Mutating a nanobody against a Bacillaceae carbohydrate deacetylase

Target, a carbohydrate deacetylase from Bacillaceae: MRNVIINADDFGLCRGVNYGIVDSHRFGIVNSTTMLVNMPGTLHAVELAKVYPELQVGIHLTLTCGRPVSGGVPSLLDERGLFRYTSRIFEEREINVDEVEMEWEAQVDKFLSFGLPLSHIDSHHHVHSFRPLIPVVKRLSERFGIPVRNVPCDGLDAMNVLTDRFSMDFYGDGVSVEGLKRILDSRDEGETLEIMCHPAYVDTYLKGNSSYCEQRLRELDVLTGIKEWAF

Starting nanobody, numbered sequentially along the chain: QVQLVESGGGLVRTGGSLRLSCAASGSTSRIAFTKWYRQAPGLQREWIATIGKNGWTVYASSVEGRFTGSRENEETVYLYLNNLEPEDTAVYYCEVFVRSTARYYWGQGTQVTVSS

Structure prediction before any mutation:
Amino acid sequence: MRNVIINADDFGLCRGVNYGIVDSHRFGIVNSTTMLVNMPGTLHAVELAKVYPELQVGIHLTLTCGRPVSGGVPSLLDERGLFRYTSRIFEEREINVDEVEMEWEAQVDKFLSFGLPLSHIDSHHHVHSFRPLIPVVKRLSERFGIPVRNVPCDGLDAMNVLTDRFSMDFYGDGVSVEGLKRILDSRDEGETLEIMCHPAYVDTYLKGNSSYCEQRLRELDVLTGIKEWAF
Amino acid sequence: QVQLVESGGGLVRTGGSLRLSCAASGSTSRIAFTKWYRQAPGLQREWIATIGKNGWTVYASSVEGRFTGSRENEETVYLYLNNLEPEDTAVYYCEVFVRSTARYYWGQGTQVTVSS
Repeated sequence: MRNVIINADDFGLCRGVNYGIVDSHRFGIVNSTTMLVNMPGTLHAVELAKVYPELQVGIHLTLTCGRPVSGGVPSLLDERGLFRYTSRIFEEREINVDEVEMEWEAQVDKFLSFGLPLSHIDSHHHVHSFRPLIPVVKRLSERFGIPVRNVPCDGLDAMNVLTDRFSMDFYGDGVSVEGLKRILDSRDEGETLEIMCHPAYVDTYLKGNSSYCEQRLRELDVLTGIKEWAF
Repeated sequence: QVQLVESGGGLVRTGGSLRLSCAASGSTSRIAFTKWYRQAPGLQREWIATIGKNGWTVYASSVEGRFTGSRENEETVYLYLNNLEPEDTAVYYCEVFVRSTARYYWGQGTQVTVSS
């Protein structure tokens, strides 16, 4: 268990996600989660985190869903005042790094205002691994003394990373007990590993706002079908 | 060191409004957020609102829609109390979190009394 982090992403997205994450912790192998601080389920997730203090909670930074926490970040927004970027942010030629830093500092401050320990940093759609943003991520990690999800990219491997390796393979068609076993068996001796996951119950918000919706039920089933694993 | 002074409390009739102020002095540039609490006689202190450095706000469900927080500048936040009821009678406190030291600082409180 000490060498493996099973992190459920998207804590706070909506109540269906929140309950799925908590059940995957209570009845399964999830030992870590990361919270979106700007979504409809955020305060519900805060309540749940206080009930289950053994669940580690990091921050899930975003530029790709919901509204900004900061005022005054217009370059990051569409005409509706929502974040304009998607999972295709890595195709952008320019990004206002100063506005991203302002926004992400505000997201971290909002997290801290909930009174929860902040265990680590990652991001929705892995946007913290976008090359122009690496200096921002480094400053946040150093400022708060917290590790960062080790997405394979230039510059992150030199930071205070959460684990030696990060696996994205438990997703979509890769979701199965056998797939999870394959990921775990691929570790070198003494290697620390983070595995991302996205368990949820499906509520109407999730159905209307995420393309990865029904697949989360399958993740929930797999993650709660395993009480202990030889980690 | 950060020192906080709440003001703007007083006696008001049911349905009335007040503006509370939280004024910080000292090393205020490191304040990340300001929280408002209240404590009615014989009850535990209740969190009611948070105002971030960049103007974001979060409210407890008990006051959402009636109370509004705002930040005037790095040193001063307001809490507007609208549609007050006798149950809102309490001492109102502000608290700041200073990021660099991970310390919280409290004010002395300001009394709000809502008469029927």

All structures and binding changes described here were predicted by computation, and none was observed experimentally.

1. The nanobody mutation F33->Y, in CDR1, reduced predicted binding relative to the starting design, which served as the reference (the best design so far). F33 had rested against the target's helical residues D109, L112 and S113, whereas the mutant could not be placed reliably on the target. Tyrosine adds only a hydroxyl, so this site may have lacked the room or a hydrogen-bond partner for it.

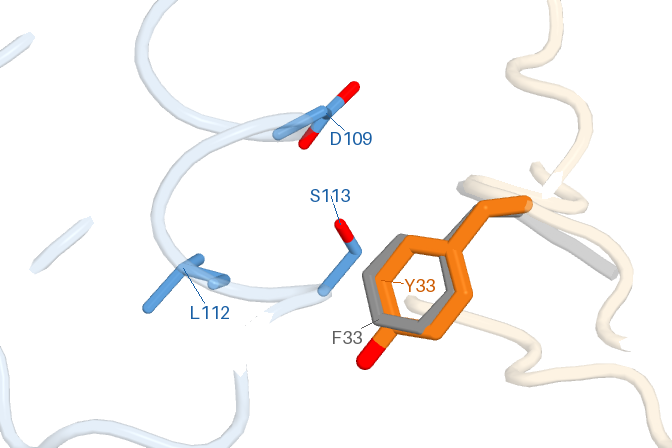
F33->Y beside target D109, L112 and S113, with the old side chain in gray, the new one in orange and target residues in blue. Here and below, any dashes link polar atoms that lie close in one sampled model; some don't hold up in repeat predictions, and the text doesn't count them.

2. R99->Y, in CDR3, was disfavored by the calculation. The arginine had formed a salt bridge with target D109 and leaned against target F144, although it also lay near the positive charge of target R143. No dependable binding geometry emerged with tyrosine. Losing the salt bridge probably cost more than relieving the repulsion gained.

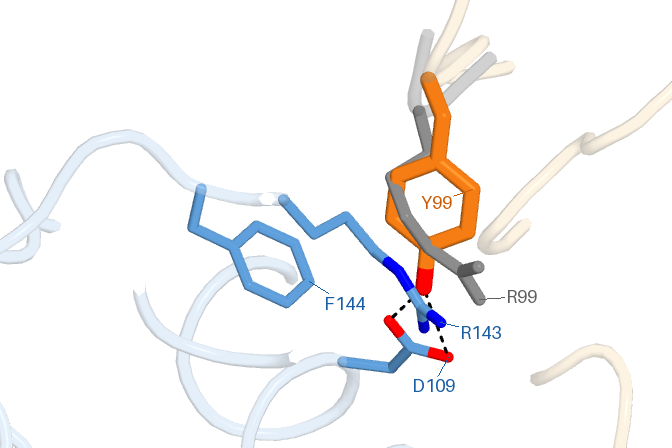
R99->Y with target D109, R143 and F144.

3. For the double mutant F33->S/Y59->W, predicted affinity decreased. Serine removed the ring that had covered target D109, L112 and S113, while Y59, in CDR2, had made no persistent target contact. The mutant's placement was uncertain. Loss of the ring was the likelier cause, but the two mutations were not tested separately.

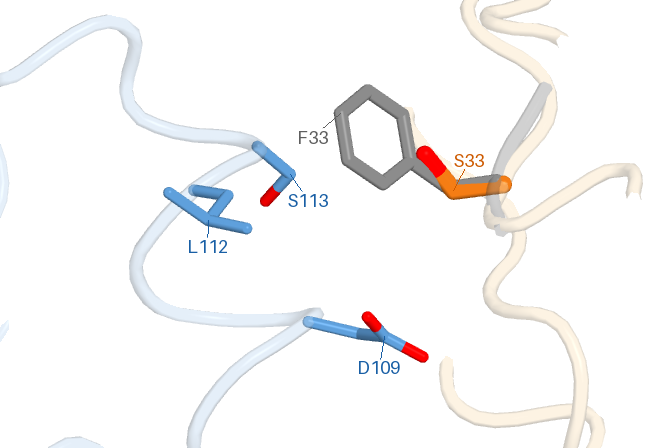
F33->S overlaid on the reference pose, with target D109, L112 and S113.

4. Y104->W, in CDR3, was predicted to destabilize the complex. The tyrosine had only grazed target L112, yet with tryptophan the model settled on no clear arrangement. So marginal a contact did not explain the result, though the larger ring may have crowded its surroundings.

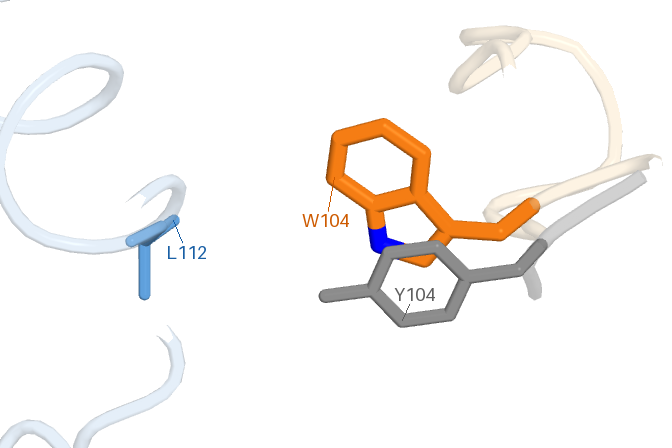
Y104->W overlaid on the reference pose, near target L112.

5. With A32->L, in CDR1, predicted binding was reduced. The alanine's methyl group had sat against target D109, and the leucine mutant had no well-defined position on the target. A plausible reading was that the space beside the helix suited only a small side chain.

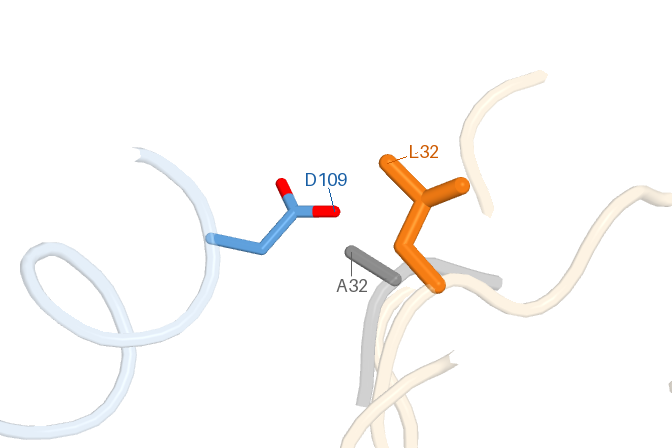
A32->L superimposed on the reference pose, beside target D109.

6. R99->M decreased predicted affinity. Methionine kept a long, flexible chain that could in principle lie against target F144, but it had no charge to pair with target D109. The modelled complex became uncertain, as it had with tyrosine, suggesting that nonpolar contact could not replace the salt bridge.

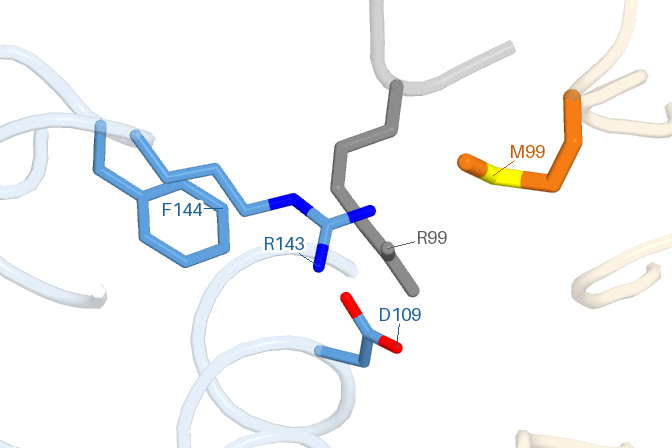
R99->M superimposed on the reference pose, with target D109, R143 and F144.

7. The calculation disfavored F33->L/Y104->Q. Leucine kept position 33 hydrophobic but gave up the flat ring that had met target D109, L112 and S113, and glutamine replaced the tyrosine at the edge of target L112. No trustworthy structure resulted, and neither mutation could be blamed alone. The starting design remained the reference.

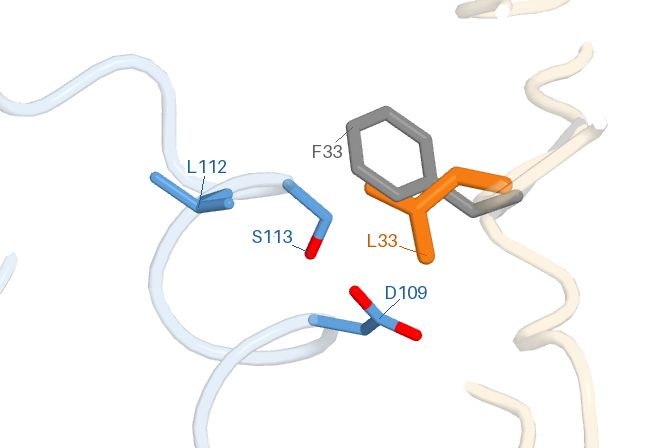
F33->L overlaid on the reference pose, with target D109, L112 and S113.

8. F97->Y, in CDR3, improved predicted binding, and this mutant became the reference. The phenylalanine had just brushed target L112, and the tyrosine made no lasting target contact, so the contacts did not account for the gain. A hydroxyl may simply have suited a partly exposed position.

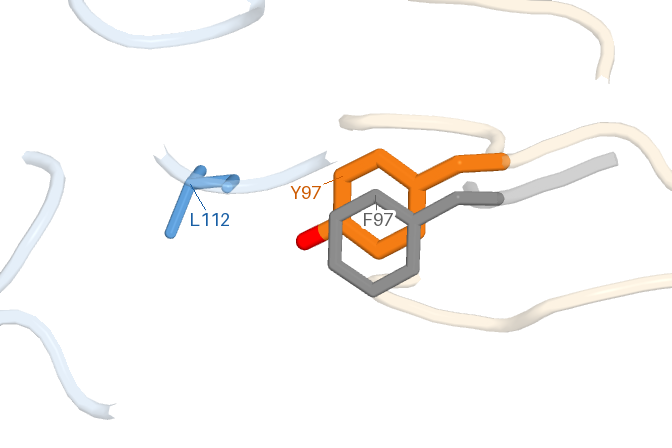
F97->Y near target L112.

9. A32->I, made on the reference carrying Y97, was predicted to destabilize the complex. Isoleucine still touched target D109, as alanine had, but the nanobody's F33 and W56 both lost their contacts with that residue. The branched side chain seemed to hold its neighbors away from the helix, consistent with the leucine result. A mutation can keep its own contact while costing others.

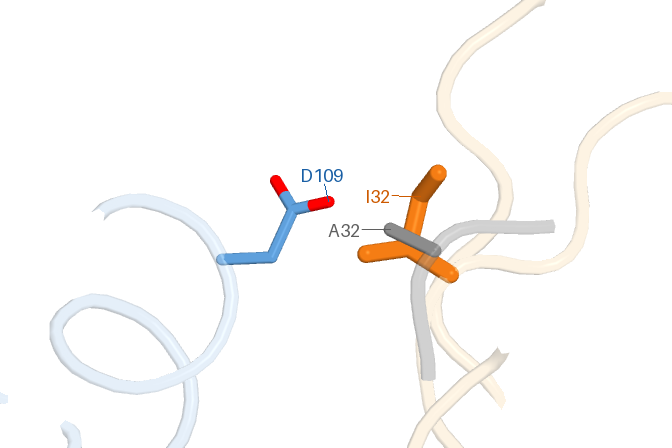
A32->I beside target D109.

10. R99->A reduced predicted binding. In this reference the arginine formed salt bridges with both E105 and D109 of the target, while still lying close to target R143. Alanine lost both bridges and made only a glancing contact with R143. Aromatic, flexible and small neutral replacements had now all been disfavored, which pointed to the positive charge as the useful feature.

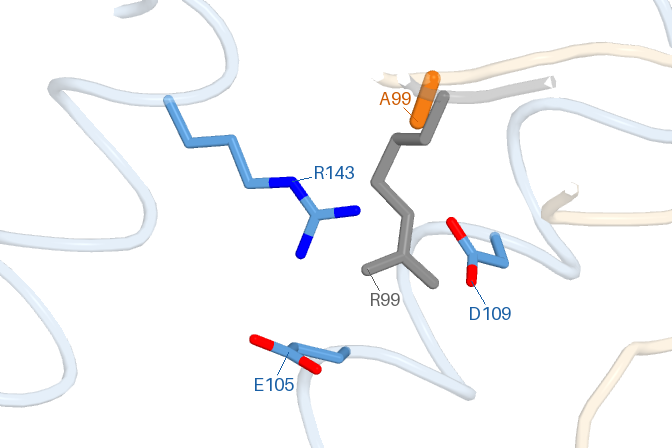
R99->A with target E105, D109 and R143.

11. When Y104->W was made again, now alongside Y97, predicted affinity decreased sharply. Y104 had again only skimmed target L112, and the mutant again lacked a reliable placement. Tryptophan was thus disfavored in both backgrounds, perhaps for its bulk, though the contacts offered no clear reason.

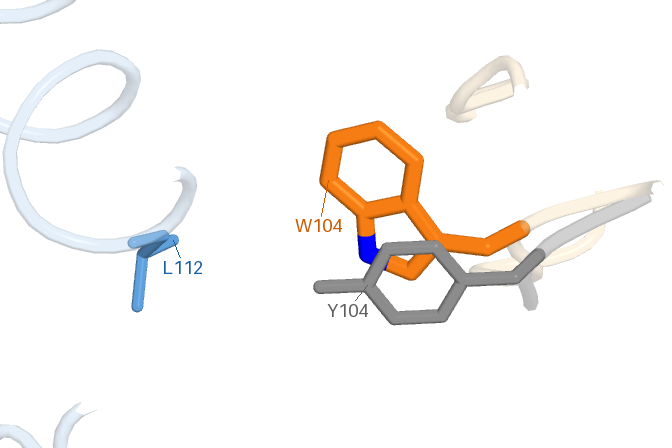
Y104->W laid onto the pose of the Y97 reference, near target L112.

12. K35->T, in CDR1, was strongly disfavored by the calculation. The lysine had donated a hydrogen bond to the backbone of target S113, and with threonine the nanobody's position could not be established. Threonine can also form hydrogen bonds, but it was probably too short to reach the same carbonyl.

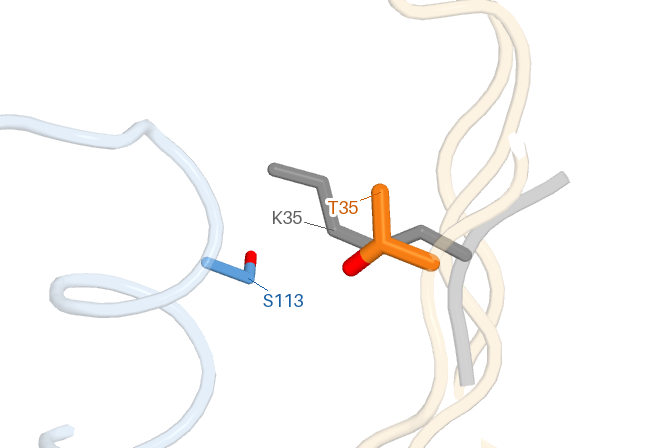
K35->T with target S113.

13. R30->D, in CDR1, greatly improved predicted binding and was carried forward with Y97 in the new reference. Neither arginine nor aspartate held a steady contact with the target, so no direct interaction explained the gain. Reversing the charge might have altered longer-range electrostatics or the preferred shape of the loop bearing A32 and F33.

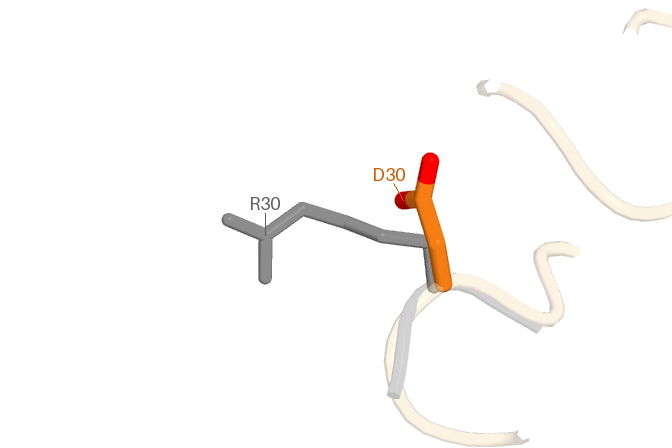
R30->D, with no target residue near enough to be drawn.

14. N54->R/Y104->S was predicted to stabilize the complex, and both mutations were kept. In the reference, N54 of CDR2 had touched only target S70. Arginine retained that contact and reached the target's helical M102 and A106, while its backbone formed a hydrogen bond with the backbone of target G71. S104 gave up the faint contact with target L112, and elsewhere the nanobody's K35 gained packing against target S113. The longer reach of R54 was a plausible source of the gain, but neither mutation was tested alone.

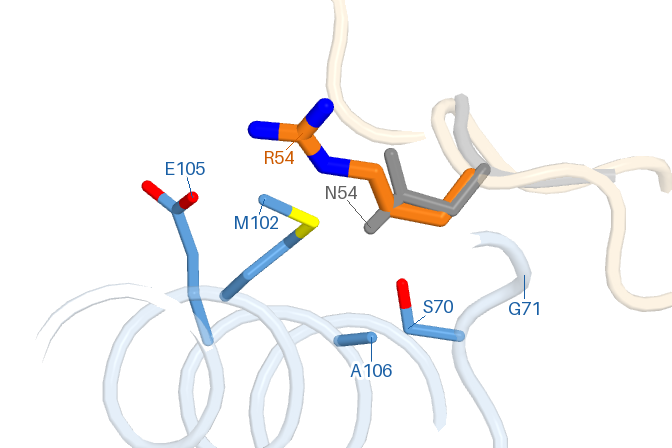
N54->R with target S70, G71, M102, E105 and A106.

The best design overall was R30->D/N54->R/F97->Y/Y104->S. Its predicted binding was greatly improved over the start, and its interface was modelled with confidence.

Final nanobody: QVQLVESGGGLVRTGGSLRLSCAASGSTSDIAFTKWYRQAPGLQREWIATIGKRGWTVYASSVEGRFTGSRENEETVYLYLNNLEPEDTAVYYCEVYVRSTARSYWGQGTQVTVSS

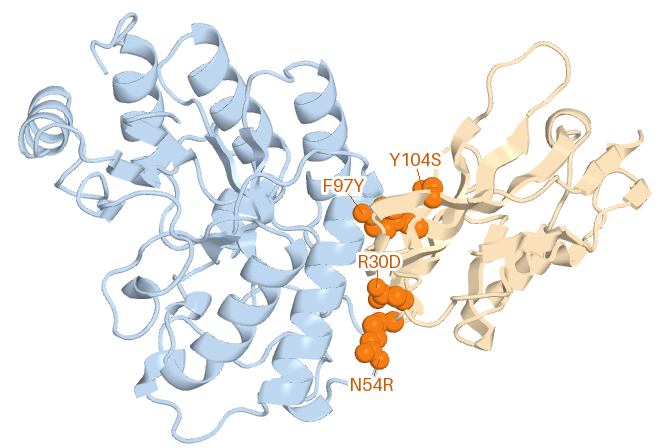
The whole final complex, with the target in pale blue, the nanobody in pale orange and the side chains that differ from the start as orange spheres.

The predictions favored a binder that fitted closely against the target's helical surface at D109, K110, L112 and S113. On the nanobody, this meant a small alanine at 32, phenylalanine at 33, a lysine at 35 long enough to reach the backbone of target S113, and a positive arginine at 99 to pair with target D109. Nanobody W56 lay across target V69, D109, K110 and S113, and nanobody V58 met target L43, although neither position was varied.

Around that core, the calculation favored aspartate at nanobody position 30 and tyrosine at 97, neither in steady contact with the target. It also favored, as a pair, a small serine at 104 and a long arginine at 54 that spanned the target's S70 loop and the neighboring helix. The changes to avoid, by these predictions, were added bulk at 32, replacement of the phenylalanine at 33 even by tyrosine, a short side chain at 35, a neutral residue at 99 and tryptophan at 104.